# Antibody replacements at the surface of a DUF2007 domain

An arginine on a strand near the N terminus marks this site on the DUF2007 domain-containing protein from Rhodospirillales. Both chains of the starting antibody Fv reach it.

Target sequence: MKELLRTDNPVLLSWLTARLEGEGIEALVFDAHTSSAYGSGLLALRRRVMVDDDDLPRAKRLLDEVPADDL

Starting Fv: VH: QVQLVQSGAEVKKPGASVKVSCKASGYNFRLYDINWMRQAPGQGLEWMGWISPYNDATTYADKFQGRVTFTLDTSISTAYMELSRLRSDDTAVYYCARMAGPHIYVNPDDEIWGQGTLVTVSS VL: DVVMTQSPLSLPVTLGQPASISCRSSQSLLDSDGDTYLHWYLQKPGQSPQLLIYLASNRASGVPDRFSGSGSGTDFTLKISRVEAEDVGVYYCMQQLHTPFTFGQGTKLEIK

Every statement about binding is a prediction drawn from a modeled interface, with structures and outcomes computed rather than measured.

Antibody residues carry H: (heavy) or L: (light), and target residues have no prefix. Numbering is sequential along each chain, following no antibody scheme. Each step modifies the reference, the best design so far, and is compared with it.

## 1. H:N28Y, H:H103K, L:D35Q

With H:N28Y, H:H103K and L:D35Q, the design scores far below the starting reference. There, H:N28 hydrogen-bonds to the L63 and V66 backbone, H:H103 bonds to T7 and D8, and L:D35 forms salt bridges with R6 and R48. The variant cannot be placed reliably, so disruption of these polar links is only an inference.

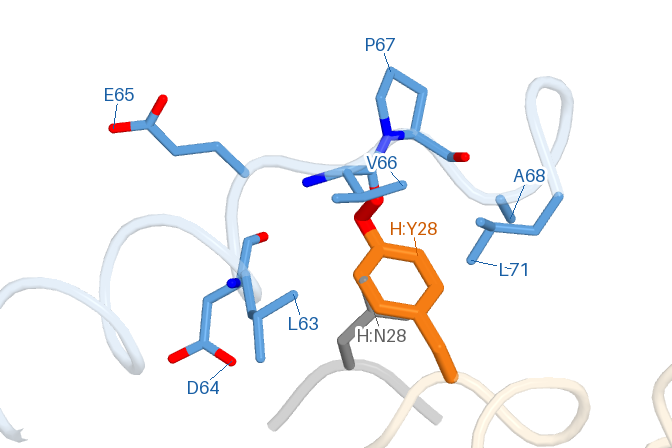
H:N28Y near L63, D64 and V66, with the old side chain gray, the new one orange and target residues blue. The close-ups each come from a single predicted structure, whose polar contacts are dashed; the text follows the consensus of the predictions, so the two can differ.

## 2. H:L31R, H:N107H, L:H98D

Computed binding drops sharply with H:L31R, H:N107H and L:H98D. H:L31 rests against L63, while the other two only graze the target. No dependable structure results, but arginine may suit that nonpolar contact poorly.

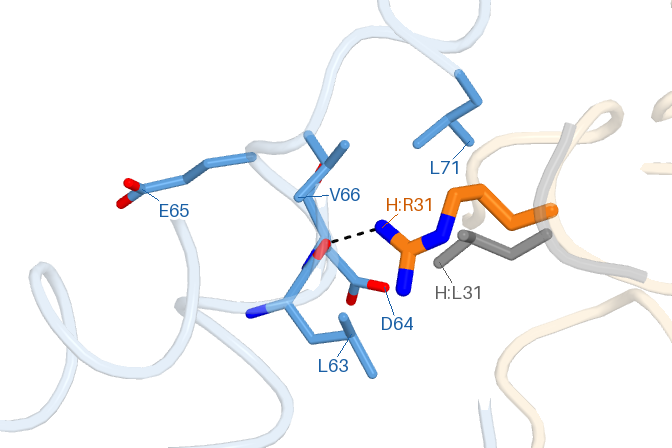
H:L31R beside target L63, V66 and L71.

## 3. H:N28I, L:S32F, L:F101R

The calculation strongly disfavors H:N28I, L:S32F and L:F101R. Isoleucine and phenylalanine cannot make the side-chain hydrogen bonds that H:N28 and L:S32 offer the target backbone, the latter at H33 and S35. Arginine also replaces a ring lying against Y38. The resulting geometry is uncertain.

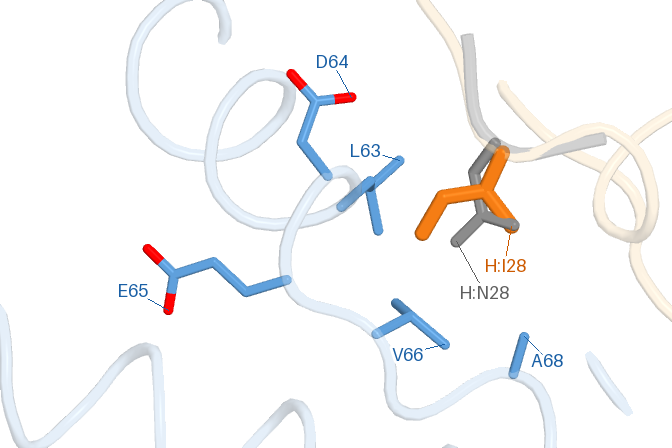
H:N28I beside target L63, D64 and V66.

## 4. H:Y105R, L:D33T, L:F101K

Together, H:Y105R, L:D33T and L:F101K are predicted to be very damaging. In the reference, H:Y105 lies against R6, and L:D33 pairs with R6 and R46. Added positive charge may repel this basic patch, though the new contacts are unresolved.

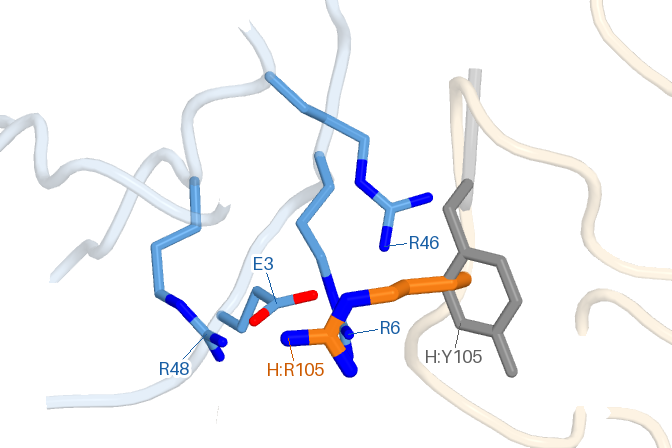
H:Y105R overlaid on the reference pose, with target R6, R46 and R48.

## 5. H:N28L, H:H103Y, H:I104K

By the model, H:N28L, H:H103Y and H:I104K make binding much less likely. The amide of H:N28 and the D8-bonding ring of H:H103 go, and a charge replaces the hydrocarbon touching L12. With no trustworthy pose, these effects cannot be separated.

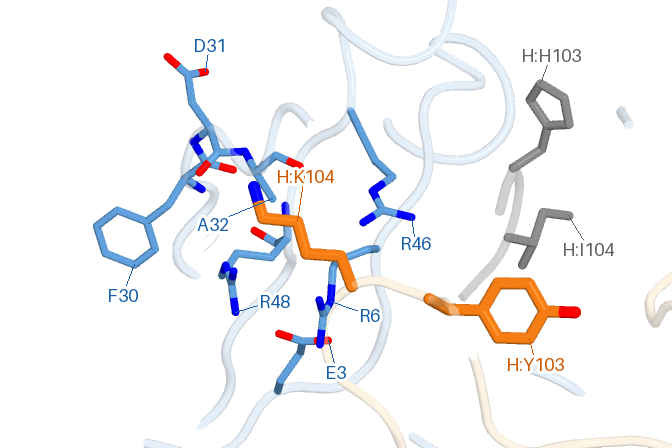
H:H103Y and H:I104K overlaid on the reference pose, with target R6, D31 and R46.

## 6. H:P102N, H:D110L, L:D35E

The combination H:P102N, H:D110L and L:D35E scores far below the reference. H:P102 normally contacts Y38 and R46, and H:D110 forms a salt bridge with K60. Leucine cannot keep that bridge, and glutamate retains the charge of L:D35 but changes its reach. Any of these could matter, as the arrangement is undetermined.

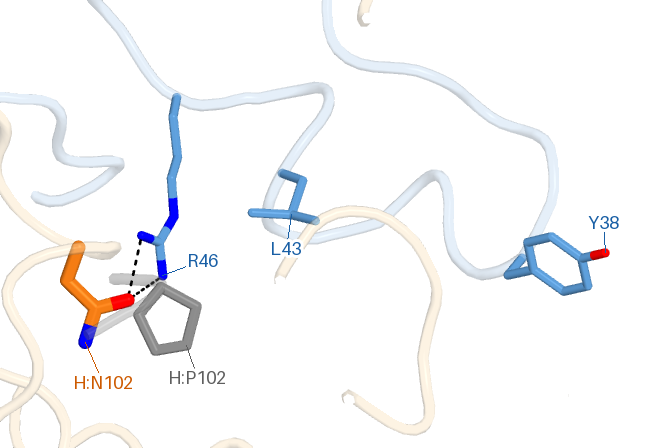
H:P102N beside target Y38, L43 and R46.

## 7. H:I104Q, L:D31R, L:S32R

H:I104Q, L:D31R and L:S32R send computed binding steeply down. The original residues contact L12 and hydrogen-bond to the loop from H33 to S35. The model settles on no pose, but two arginines plausibly fit badly near R46.

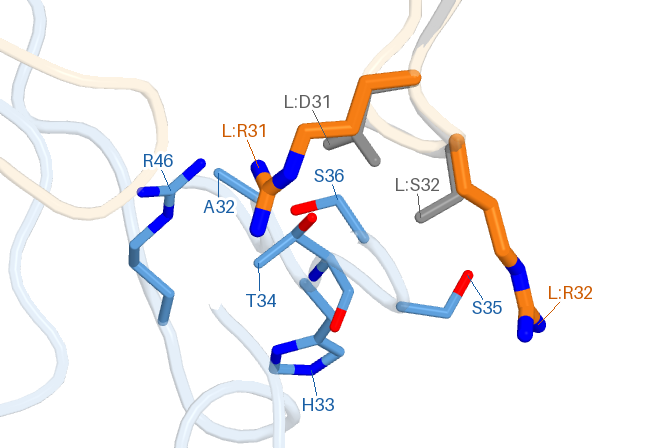
L:D31R and L:S32R overlaid on the reference pose, with target H33, T34, S35 and R46.

## 8. H:P102Q, H:H103Y, H:D109Q

The calculation favors H:P102Q, H:H103Y and H:D109Q, and all three enter the reference. H:Q102 stays against Y38 and bonds to its backbone, in place of the earlier bond to R46. H:Y103 keeps its backbone bond to T7 but gives up D8. H:Q109 reaches L56, whereas the aspartate had no stable partner.

Elsewhere, H:V106 meets L63 and the H:N107 backbone bonds to L4 and K60, while light-chain packing on A32 and T34 is lost. Closer seating of CDR-H3 may explain the gain. H:H103Y also appeared in step 5, so a disfavored combination does not rule out each member.

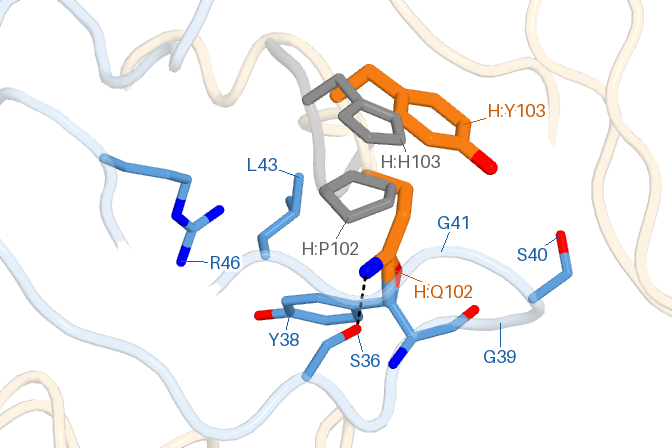
H:P102Q and H:H103Y beside target Y38, G39 and R46.

## 9. H:W50T, H:I104D, L:D33W

H:W50T, H:I104D and L:D33W score far below the new reference. H:W50 only brushes the target, but H:I104 contacts L12 and L:D33 bridges R6 and R46. An acid facing leucine or a bulky tryptophan could be responsible, though no reliable structure shows this.

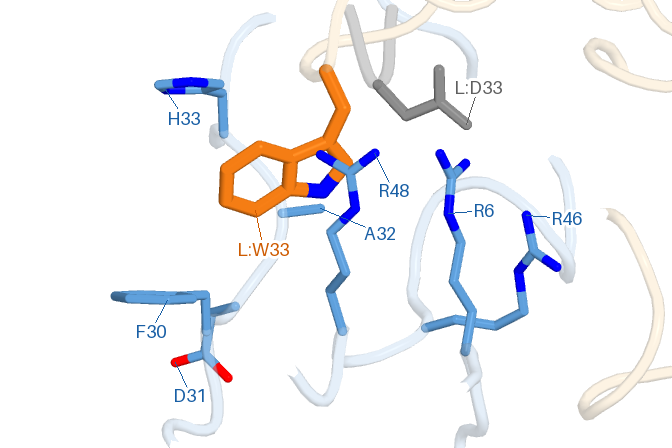
L:D33W among target R6, H33, R46 and R48.

## 10. H:R30S, H:Y103D, L:D33E

Binding becomes far less likely, by the model, with H:R30S, H:Y103D and L:D33E. The reference residues contact A68, T7 and the arginine patch, respectively. Keeping an acid at L:33 does not protect this combination, and its uncertain placement leaves the cause open.

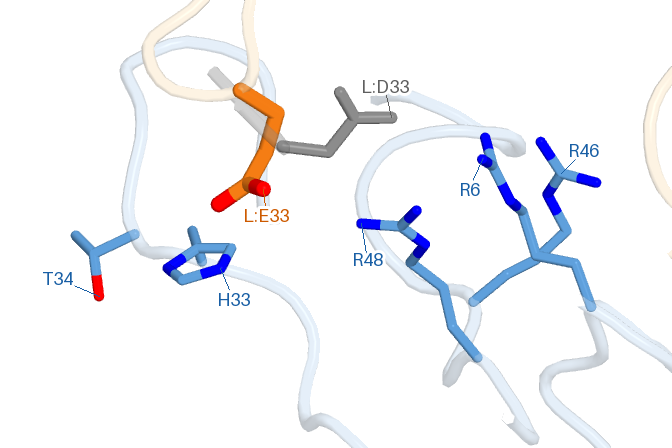
L:D33E near target R6, R46 and R48.

## 11. H:Y27R, H:I104Y, L:L55F

The replacements H:Y27R, H:I104Y and L:L55F are heavily disfavored by the calculation. H:Y27 and L:L55 merely skim D64 and R6, whereas H:I104 sits against L12. Tyrosine may be too large there, but its contacts cannot be assigned.

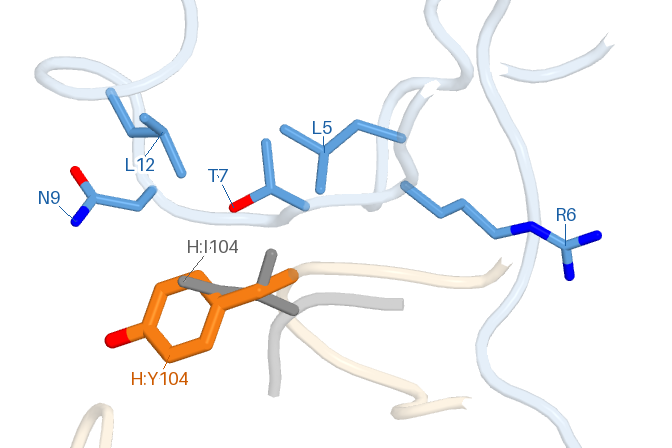
H:I104Y beside target T7, N9 and L12.

## 12. H:V106F, L:D33E, L:Y37L

Computed binding falls greatly with H:V106F, L:D33E and L:Y37L. Leucine lacks the hydroxyl through which L:Y37 bonds to R6. Phenylalanine may crowd L63, and the longer acid may pair differently with the arginines, although the modeled complex is too uncertain to tell.

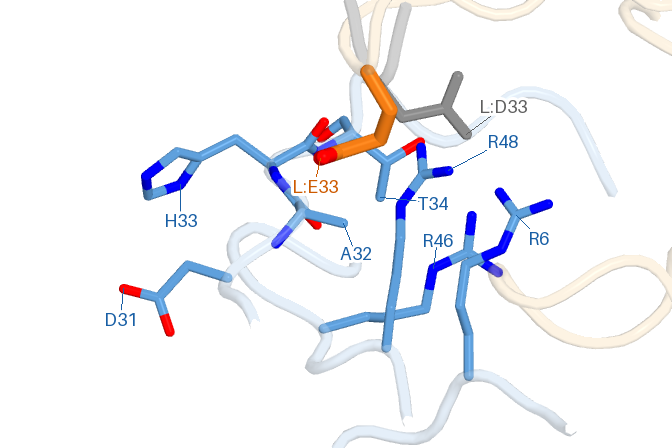
L:D33E overlaid on the reference pose, with target R6, H33 and R46.

## 13. H:G26N, L:D33Q, L:Q96Y

H:G26N, L:D33Q and L:Q96Y are predicted to be advantageous and are carried forward. L:Q33 lies against A32 and H33, giving up the salt bridges to R6 and R46. Neither H:N26 nor L:Y96 holds a persistent contact, although their predecessors grazed D64 and rested on Y38, respectively.

H:N28 shifts its bond from the L63 backbone to that of D64, and H:Y32 gains a bond to K60. H:R30 leaves A68, and H:Q102 loses its bond to Y38. The adjusted grip of CDR-H1 may offset the losses, but no single replacement can be credited.

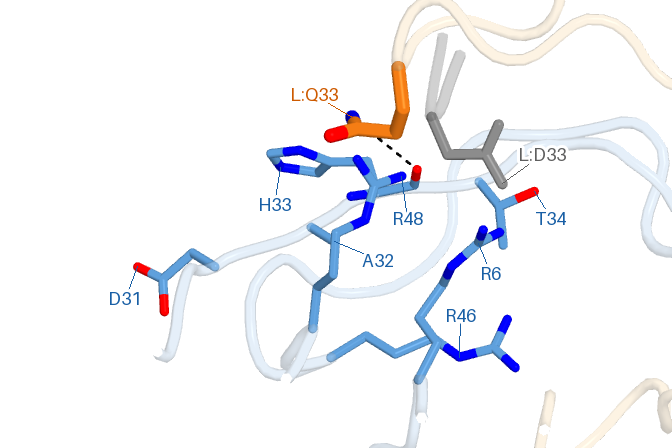
L:D33Q among target R6, A32, H33 and R46.

## 14. H:Y27R, H:Q102L, H:Q109V

With H:Y27R, H:Q102L and H:Q109V, the design scores far below the updated reference. H:Y27 hardly reaches D64, H:Q102 bonds to R46 through its backbone, and H:Q109 contacts L56. Valine may be too short to do the same, but without a credible pose the loss remains unexplained.

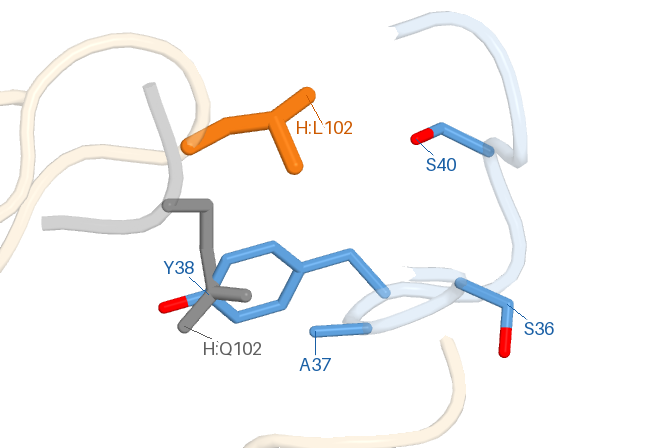
H:Q102L beside target S36, A37 and Y38.

## 15. H:Q102P, H:Y103G, L:Q33D

The calculation strongly disfavors H:Q102P, H:Y103G and L:Q33D. In a shifted pose, L:D33 regains its salt bridges to R6 and R46, and H:P102 contacts Y38 instead of bonding to R46. H:G103 bonds to T7 through its backbone but lacks the ring that lay against Y38.

H:N28 returns from D64 to L63, and H:R30 and H:L31 lose L71, though packing is gained at A68 and K60. The missing ring and L71 contacts may contribute. Restoring salt bridges evidently does not guarantee better predicted binding.

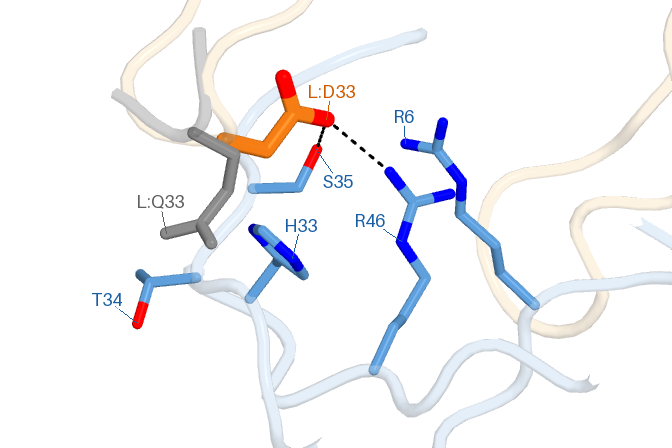
L:Q33D with the reference binder overlaid on the new pose, near target R6, H33 and R46.

## 16. H:Y27E, H:N107F, L:Y37Q

H:Y27E, H:N107F and L:Y37Q are predicted to be severely damaging. H:N107 nestles against L4 and L56 and bonds to the E3 backbone, which a phenylalanine side chain cannot do. The bond from L:Y37 to R6 may also be lost, although the variant's position is unclear.

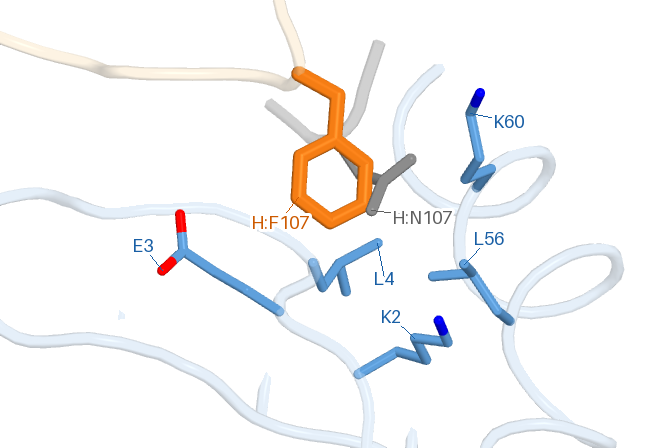
H:N107F among target E3, L4, L56 and K60.

## Final design and site preferences

The best design comes from step 13 and scores far above the start. It carries H:G26N, H:P102Q, H:H103Y, H:D109Q, L:D33Q and L:Q96Y.

Final Fv: VH: QVQLVQSGAEVKKPGASVKVSCKASNYNFRLYDINWMRQAPGQGLEWMGWISPYNDATTYADKFQGRVTFTLDTSISTAYMELSRLRSDDTAVYYCARMAGQYIYVNPQDEIWGQGTLVTVSS VL: DVVMTQSPLSLPVTLGQPASISCRSSQSLLDSQGDTYLHWYLQKPGQSPQLLIYLASNRASGVPDRFSGSGSGTDFTLKISRVEAEDVGVYYCMQYLHTPFTFGQGTKLEIK

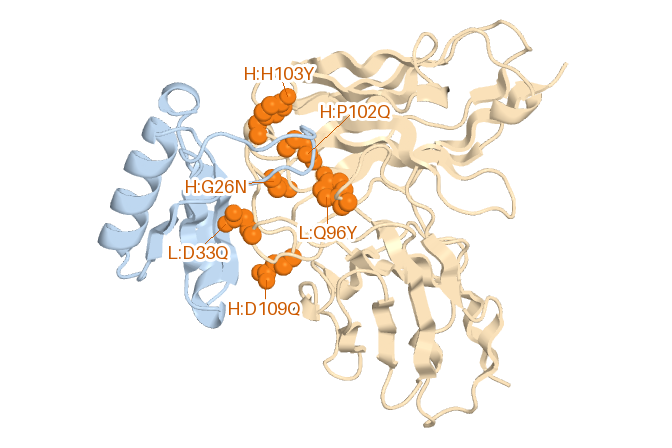
The final complex, with the target pale blue, the binder pale orange and side chains differing from the start as orange spheres.

The predictions favor a CDR-H3 that pairs with the target strand, through backbone bonds from H:Y105 to R6 and H:N107 to L4. Around these sit aliphatic H:I104 and H:V106 against L12 and L63, aromatic H:Y103 against Y38, glutamines at H:102 and H:109, and acidic H:D110 opposite K60. In CDR-H1, they favor a small amide at H:28 and a nonpolar residue at H:31. At R6, they favor acidic L:D35 and the hydroxyl of L:Y37, while L:33 can be a neutral glutamine.

Combinations that add positive charge near the arginine patch, put polar or bulky residues at H:104, or remove the amides of H:N28 and H:N107 are disfavored. Because replacements always came in groups, each positional preference remains an inference.